Reading a minibinder interface, swap by swap

The target is an HTH merR-type domain-containing protein from Bacillales.

Target sequence: MYTIKQVSTLTRLSIDTIRYYEKIGLLPNIKRLPNKHRVFTQADMDRLQMITCMKKANLSLEEVKLYLGIAETSKMTPEMIAGMLQQKEKVKNQMAQLQTVLDFIDEKLAEGTWLKRKV

Starting binder: MSAEEEMEEVIEKIKEALRKALKEGDKEKALVAGELLYLAYQNDPDEETIEFLREGYDRAARQ

In silico complex, binder last:
């Protein structure tokens, strides 16, 4: 759990920038202690770091909001997705090897076609 | 080409993949591209990191 001052130090964002991100909906559901001080979770920290990266990459506010909405509703972590994509690539490589064999067979069948007319 | 220039080139490719995935509504590609973008900004430019990001980009963009 982090205070806004700790968040500001760790993210290198000003406190005003962090408050602005909350105001415009990039940081939804920031919890407050009974004394009304903001409390940030590790998930909030990860979200802020992602926002910072996307702003450095010059993505629009609309693009940043769209990505964060996708990430918030995803039932799979990026790690799980990356692992599944890795397995998919492995299968694609196996299919490419098999396709090479199929292409060779097709080549030989075309060479061995006995349908050529005698003329 | 310096490691910093190679990293910027990879970042631009990842950014393009992310923008395309967001525009097309491809949630899986968007999540992977966003993670790759995050990793690119969290790590110093070096050959191992750049190669890892290029491989991740190739997998995400080719799907």
């Amino acid at each position: 759990m982090y205070t806004i001052k700790q968040v500001s130090t760790l993210t290198r964002l000003s406190i005003d920038t962090i408050r602005y991100y909350e105001k415009i909906g990039l940081l939804p559901n920031i919890k407050r202690l009974p004394n009304k001080h903001r409390v940030f979770t590790q998930a909030d920290m990860d979200r802020l770091q992602m926002i910072t990266c996307m702003k450095k990459a010059n993505l629009s506010l609309e693009e940043v909001k769209l990505y964060l909405g996708i990430a918030e509703t995803s039932k799979m972590t990026p790690e799980m997705i990356a692992g599944m994509l890795q397995q998919k690539e492995k299968v694609k490589n196996q299919m490419a090897q098999l396709q090479t064999v199929l292409d060779f067979i097709d080549e030989k069948l075309a060479e061995g076609t006995w349908l050529k007319r005698k003329v | 080409m310096s490691a910093e220039e190679e990293m910027e080139e990879v970042i631009e490719k990842i950014k393009e993949a992310l923008r395309k995935a967001l525009k097309e509504g491809d949630k899986e590609k968007a999540l992977v591209a966003g993670e790759l973008l995050y990793l690119a900004y969290q790590n110093d430019p070096d050959e191992e990191t750049i190669e890892f990001l290029r491989e991740g980009y190739d997998r995400a963009a080719r799907q």

All structures and outcomes here come from computational predictions assessed at the binding interface, not from measurements.

What happens when the binder's Lys15 goes to Asp and Gly34 to Val? Lys15, in helix 1, hydrogen-bonds to the backbone of target Ala57 and rests against Leu59, while Gly34, in helix 2, grazes target Met50, Met54 and Tyr67. The variant ranks far lower than the starting design, our incumbent, and has no reliable docked position. Aspartate cannot donate lysine's hydrogen bond, and valine may crowd a tight spot.

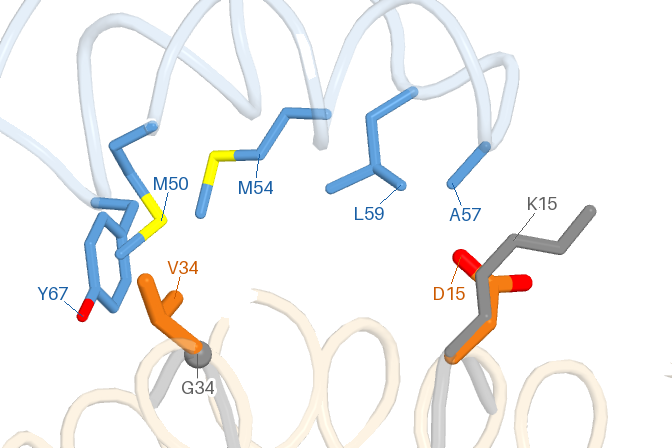
Lys15 to Asp and Gly34 to Val on the earlier pose near target Ala57, Met54 and Tyr67, with old side chains gray, new ones orange and target residues blue. Here and below, any dashes link polar atoms that lie close in one sampled model; only those that persist from model to model count as bonds in the text.

How does the binder fare with Arg19 to Glu and Leu31 to Trp? Arg19 forms a salt bridge with target Glu63, and Leu31 lies against target Tyr67, Ile70, Ala71 and Ile81. The pair is expected to reduce affinity sharply, and no dependable complex emerges. Glutamate would face a like charge, and tryptophan may be too large for leucine's place.

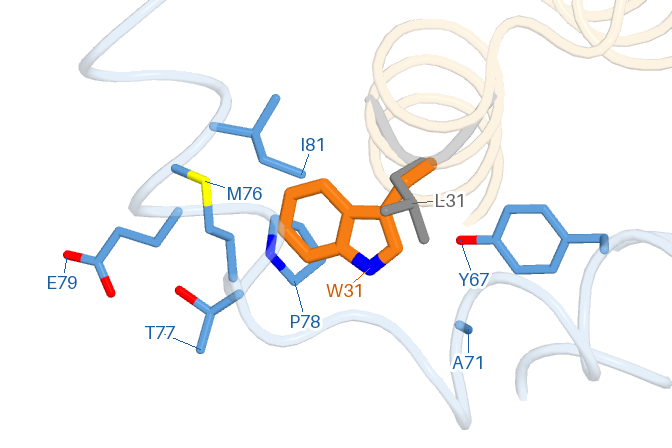
Leu31 to Trp on the earlier pose, near target Tyr67, Ala71 and Ile81.

And with Arg19 to Phe and Leu31 to Arg, at the same salt bridge and hydrophobic patch? This ranks far lower, with its placement uncertain. Phenylalanine cannot pair with the charge of target Glu63, and arginine would bring a charge among nonpolar side chains.

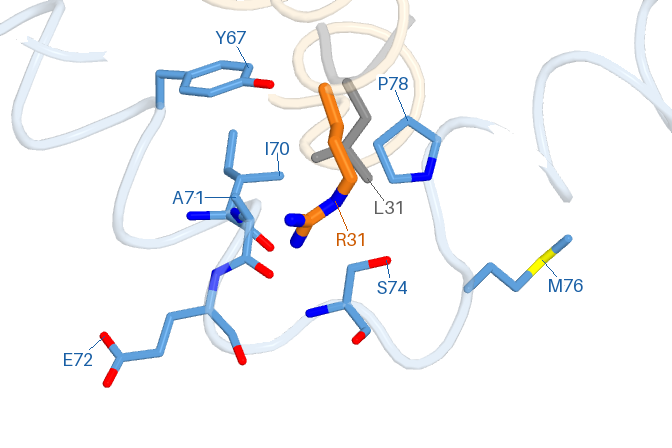
Leu31 to Arg on the earlier pose, near target Tyr67, Ile70 and Ala71.

What about Lys15 to Arg with Leu22 to His? Lys15 meets the target's Ala57 backbone, and Leu22, further along helix 1, nestles against target Glu63, Leu66 and Tyr67. The result is expected to be a much weaker binder, without a trustworthy pose. Arginine keeps the charge but changes the shape, and polar histidine may suit leucine's surroundings poorly. The round cannot separate the two.

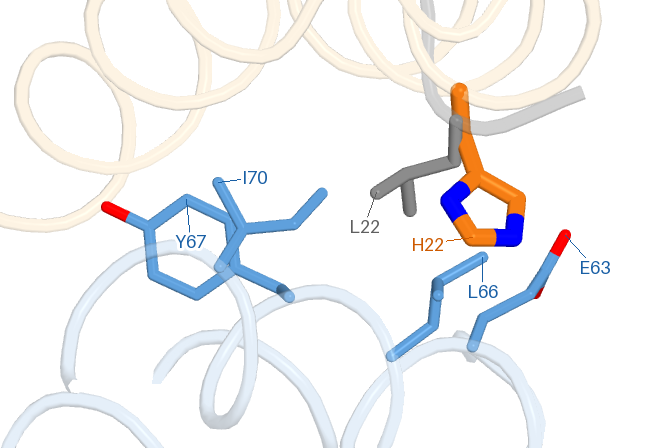
Leu22 to His on the earlier pose, near target Glu63, Leu66 and Tyr67.

Where do Leu18 to Arg and Arg59 to Gln lead? Leu18 sits against target Leu59 and Tyr67, and the binder's Arg59, in helix 3, leans on target Gln86 and Glu89. The design ranks far lower and cannot be placed with confidence. Burying arginine between hydrophobic residues is the likelier cost, though glutamine also gives up a charge near an acid.

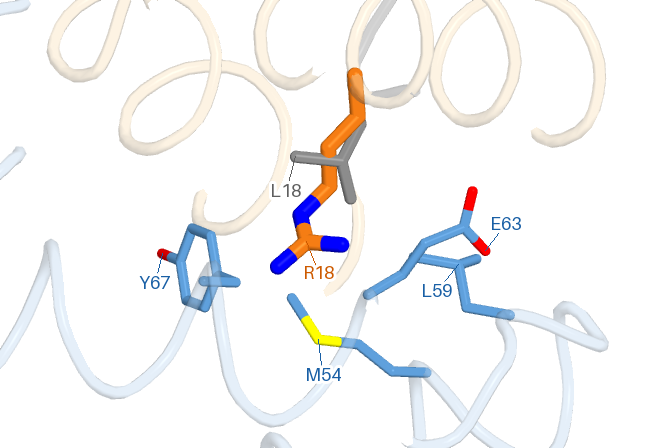
Leu18 to Arg on the earlier pose, near target Leu59 and Tyr67.

What do Glu28 to Leu and Ala30 to Ile do at the start of helix 2? Glu28 only brushes target Ile81, and Ala30 is as lightly in touch with target Tyr67 and Ile70. They are expected to reduce affinity greatly, leaving no settled binding mode. Such faint contacts explain little, although isoleucine may not fit where alanine does.

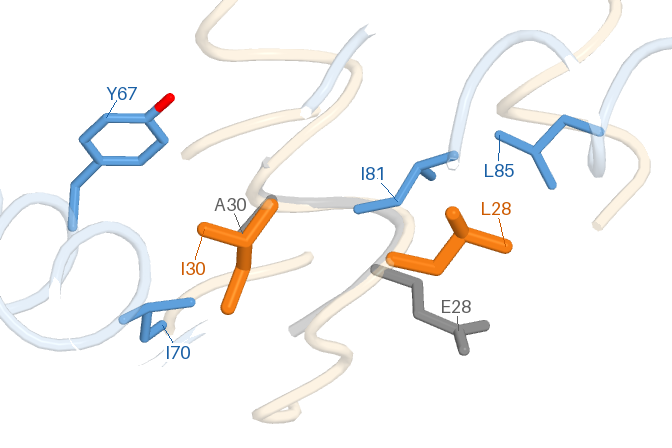
Glu28 to Leu and Ala30 to Ile on the earlier pose, near target Tyr67, Ile70 and Ile81.

How do Leu37 to Thr and Arg59 to Gln compare with the incumbent? Leu37, in helix 2, touches target Ala57, and Arg59 lies by target Gln86 and Glu89. The variant ranks far lower, and its docking is unreliable. Shorter, more polar threonine may fill leucine's space badly, but the Arg59 swap could share the blame.

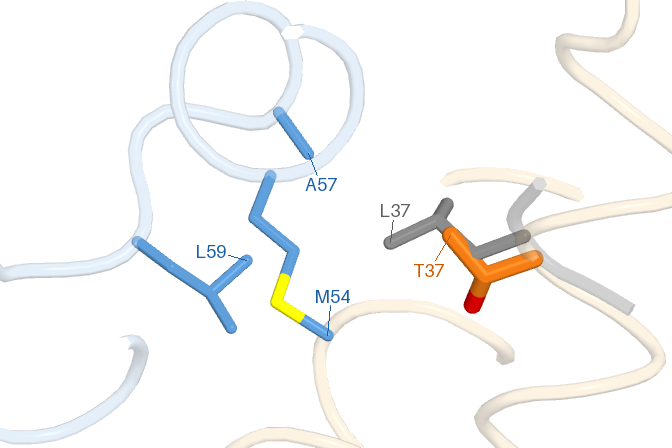
Leu37 to Thr on the earlier pose, near target Met54, Ala57 and Leu59.

Suppose Leu22 goes to Gly and Leu37 to Gln, where the first touches target Glu63, Leu66 and Tyr67 and the second target Ala57? A much weaker binder is expected, with no convincing complex. Both swaps remove hydrophobic surface, and glycine also tends to loosen a helix.

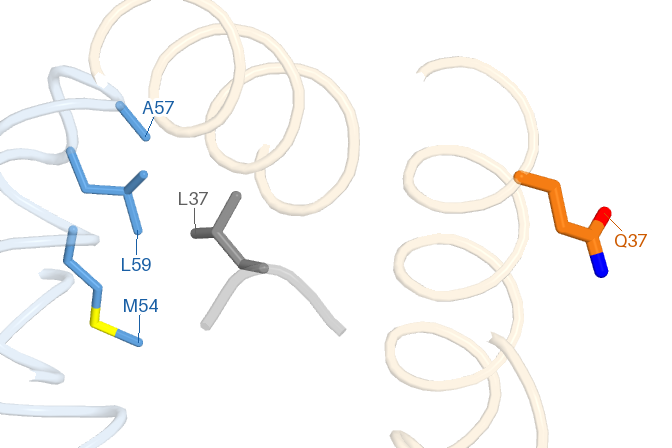
Leu37 to Gln on the earlier pose, near target Met54, Ala57 and Leu59.

What comes of Thr49 to Asn and Gly56 to Arg, two helix 3 positions without lasting target contact? The design ranks far higher and becomes the incumbent, so both swaps carry forward. Asn49 hydrogen-bonds to target Lys90, and Arg56 forms a salt bridge with target Glu79. The binder also shifts: Leu31 leaves target Tyr67 and Ile81, joining Glu35 against target Met80. The new polar pairs plausibly anchor helix 3, though neither swap can be credited alone.

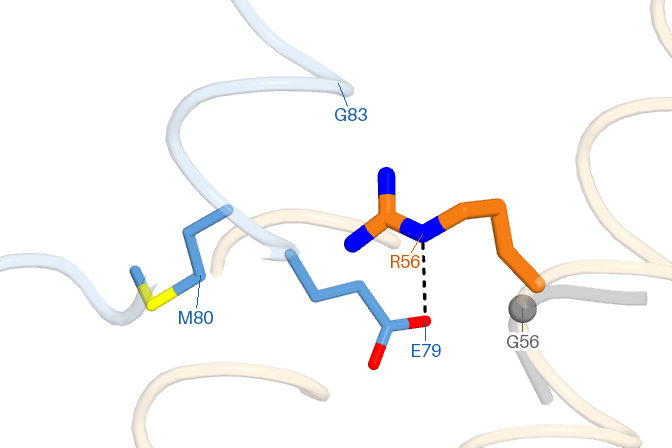
Gly56 to Arg near target Glu79, Met80 and Gly83, with the old binder laid onto the new pose.

What is the effect of Leu31 to Ala with Glu35 to Gln? Leu31 now touches target Ile70, Ala71, Ser74 and Met80, and Glu35 lies against target Met80 and Met84. The pair is expected to reduce affinity considerably. Gln35 gains hydrogen bonds to target Lys75 and Thr77, but Ala31 hardly reaches the target, and binder Tyr38 leaves target Cys53 and Met84. The lost packing probably outweighs the added bonds.

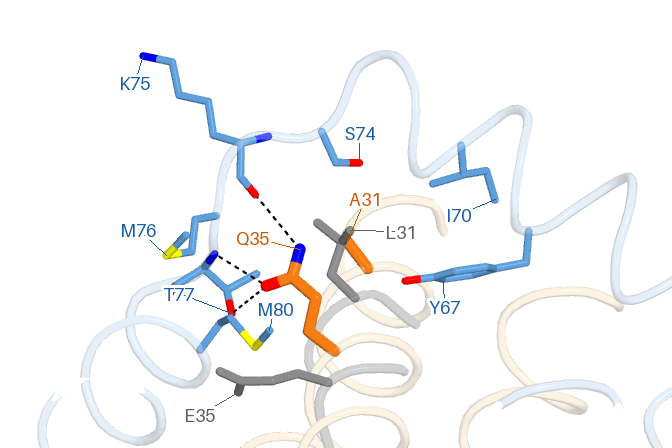
Leu31 to Ala and Glu35 to Gln, near target Ile70, Lys75, Thr77 and Met80.

What if two charges are reversed, Glu28 to Lys and Arg56 to Glu? Glu28 rests on target Thr77, and Arg56 pairs with target Glu79. This ranks far lower. The binder moves, Lys28 has no stable partner, and Glu56 pairs with target Lys88 instead, while Leu31 and Glu35 lose target Met80. Repulsion from Glu79 may drive the move, and a replacement salt bridge evidently does not make up for it.

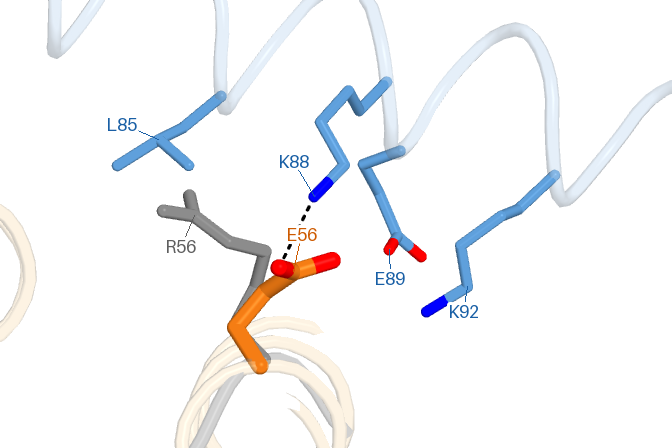
Arg56 to Glu near target Lys88, with the old binder laid onto the new pose.

How do the aromatic swaps Val32 to Phe and Gln63 to Tyr turn out? Val32 skims target Thr77 and Met80, and Gln63, at the binder's tail, skims target Glu79. The variant is expected to be a weaker binder. Phe32 reaches target Glu79, Tyr63 holds on to nothing, and binder Tyr38 loses target Cys53 and Met84. The ring at 32 may nudge helix 2 out of place.

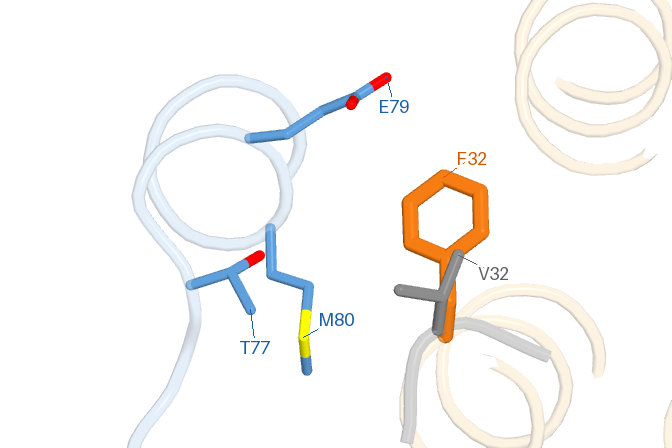
Val32 to Phe, near target Thr77, Glu79 and Met80.

What follows from Arg19 to Asn and Asn43 to Glu? Arg19 still pairs with target Glu63, and Asn43, in the loop after helix 2, hydrogen-bonds to target Gln87. The design ranks far lower, with no credible pose. Like glutamate and phenylalanine before it, asparagine at 19 forfeits the salt bridge. That suggests the charge matters, though each came with a second swap.

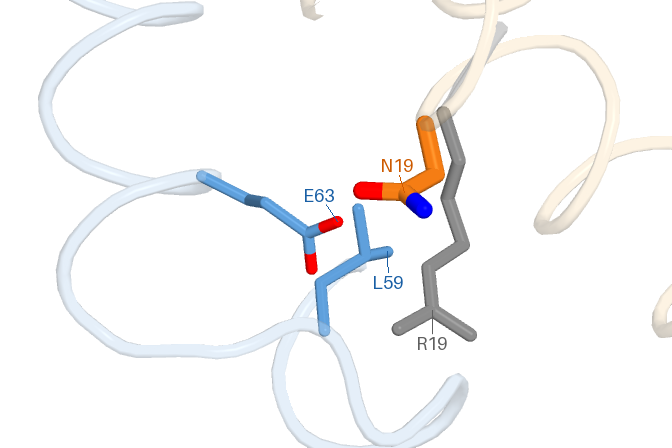
Arg19 to Asn on the earlier pose, near target Leu59 and Glu63.

Which way do Leu37 to Tyr and Asn49 to Ala move the design? Leu37 touches target Met54 and Ala57, and Asn49 bonds to target Lys90. They are expected to reduce affinity markedly. Tyr37 hydrogen-bonds to the backbone of target Cys53 and Ala57, but the pose shifts, binder Lys15 loses its bond to Ala57, and Ala49 has no partner. The bulky ring may displace the binder just as a helix 3 anchor disappears.

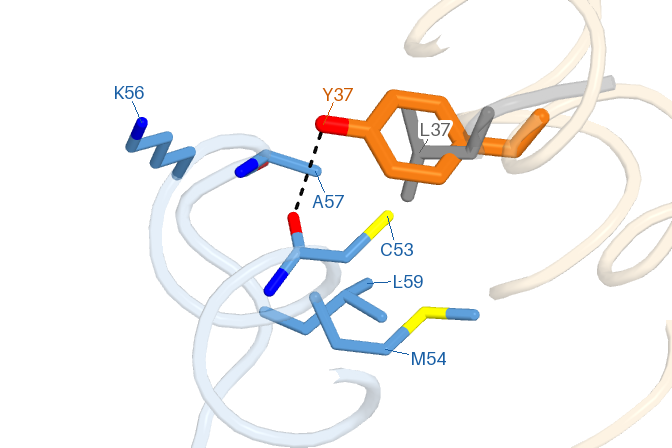
Leu37 to Tyr, near target Cys53, Met54 and Ala57.

And what of Leu37 to Met with Arg59 to Met? Leu37 sits on target Met54 and Ala57, while the binder's Arg59 now forms a salt bridge with target Glu79. The variant ranks lower. Met37 spreads to target Cys53 and Leu59, and Met59 touches target Gln86, but the salt bridge goes, as does Leu31's contact with target Met80. Those losses may exceed what the wider packing offers.

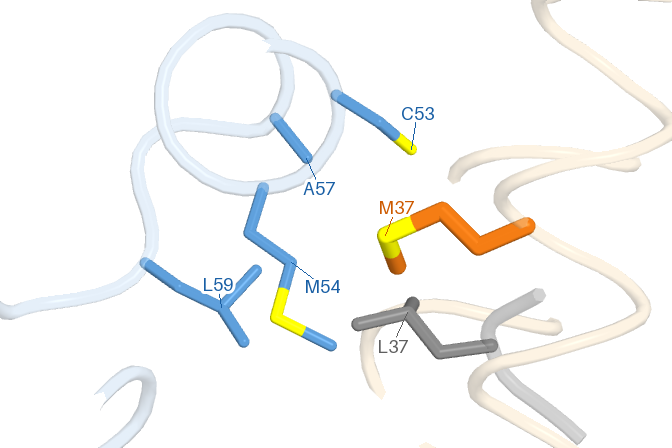
Leu37 to Met, near target Cys53, Met54, Ala57 and Leu59.

What happens with Gln42 to Met and Glu48 to Ser? Gln42, ending helix 2, grazes target Gln49, Cys53 and Gln87, and Glu48, in helix 3, has no consistent target contact. These swaps are expected to enhance affinity, and both join the incumbent. Met42 settles against target Gln49, Ser48 hydrogen-bonds to target Lys90, and binder Glu35 bonds to the backbone of target Thr77. Some packing goes, including Leu31 on target Met80, but a closer fit around the binder's loop may compensate. Either swap could be responsible.

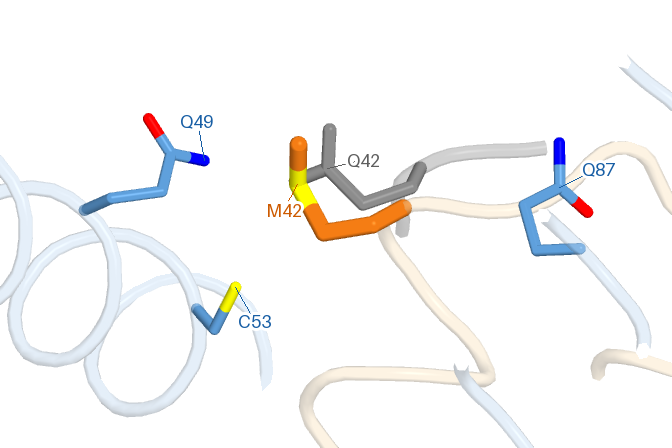
Gln42 to Met, near target Gln49, Cys53 and Gln87.

How about Glu6 to Gln and Met7 to Arg, early in helix 1, where neither residue keeps contact with the target? The design ranks far lower and has no dependable placement. Interface contacts do not explain this; the swaps might disturb the binder's own fold.

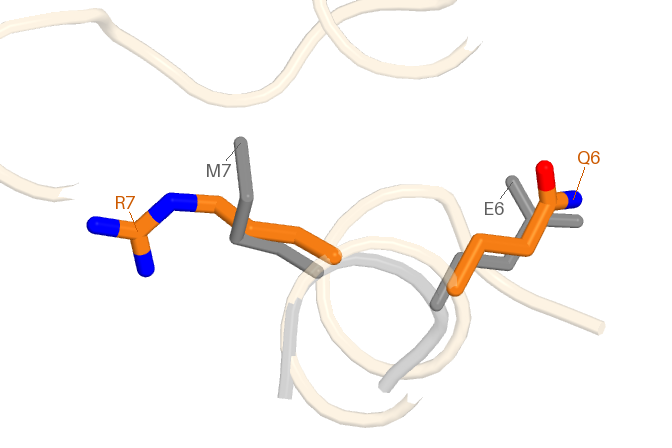
Glu6 to Gln and Met7 to Arg, with no target residue close enough to draw.

What do Gly34 to Ala and Glu35 to Phe bring? Gly34 lies just within reach of target Met50 and Tyr67, and Glu35 hydrogen-bonds to target Thr77 and touches Met80. The outcome is expected to be a far weaker binder. Ala34 presses on target Tyr67, which binder Leu18 loses, and Phe35 contacts target Met80, Gly83 and Met84 without the Thr77 bonds. Binder Tyr38 and Leu39 also lose Met80. As with valine earlier, a side chain at 34 may crowd the site, and the ring may displace its neighbours.

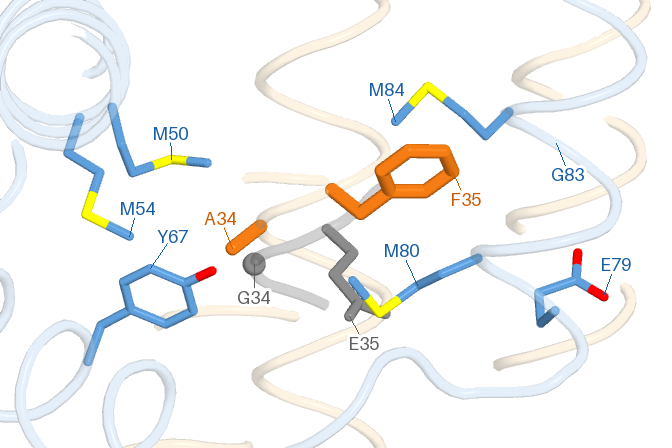
Gly34 to Ala and Glu35 to Phe, near target Tyr67, Met80 and Met84.

What about Glu12 to Arg in helix 1 and Asp58 to Glu in helix 3, neither in steady touch with the target? The variant ranks about the same, and the incumbent stays. The new side chains also make no lasting target contact, which probably explains the indifference.

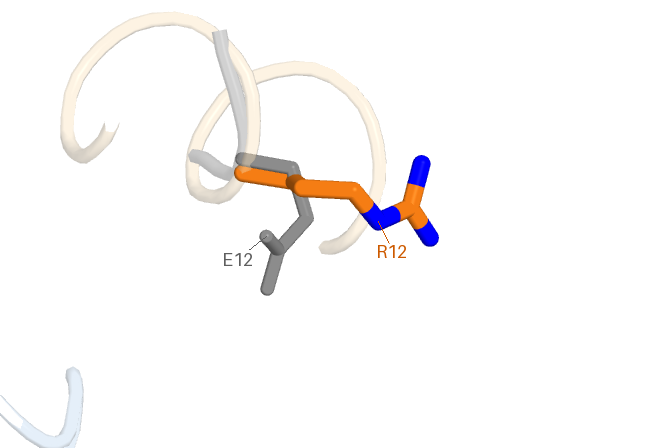
Glu12 to Arg, with no target residue close enough to draw.

The best design overall carries Gln42 to Met, Glu48 to Ser, Thr49 to Asn and Gly56 to Arg. It ranks far higher than the start, and its interface is predicted with confidence.

Final binder: MSAEEEMEEVIEKIKEALRKALKEGDKEKALVAGELLYLAYMNDPDESNIEFLRERYDRAARQ

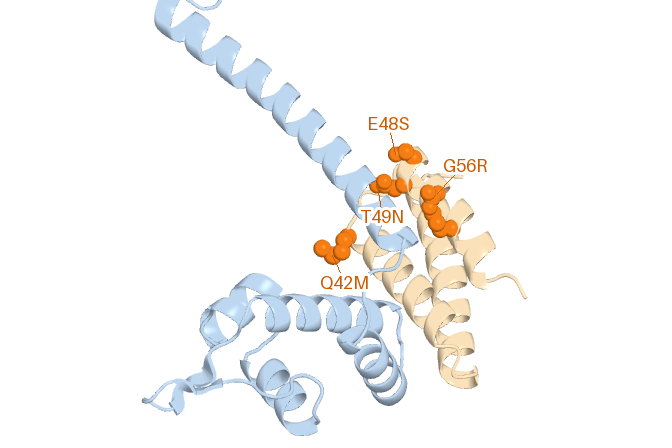
The whole final complex, with the target pale blue, the binder pale orange and side chains that differ from the start as orange spheres.

Because swaps came in pairs, the lessons for single positions are inferences. The predictions favor a hydrophobic centre, with binder Leu18 and Leu22 against target Tyr67, Leu31 on target Ile70 and Ala71, and Leu37 on target Met54 and Ala57. Binder Tyr38, Leu39, Tyr41 and Phe52 extend that surface across target Met50, Cys53, Met80 and Gly83, Met42 covers target Gln49, and Gly34 leaves room for a close approach.

Around this centre, they favor matched polar partners: binder Lys15 beside target Ala57, Arg19 opposite target Glu63, Glu35 bonding to target Thr77, and Arg56 beside target Glu79. Target Lys90 is met by binder Asp46, Ser48 and Asn49, an acid and small hydrogen-bonding side chains.

The predictions disfavor shrinking, enlarging or charging the interface leucines, adding bulk at binder positions 30, 32, 34 and 35, and removing the positive charges near the target's glutamates. They also advise care with positions away from the interface, and against trusting a new contact that comes at the expense of existing packing.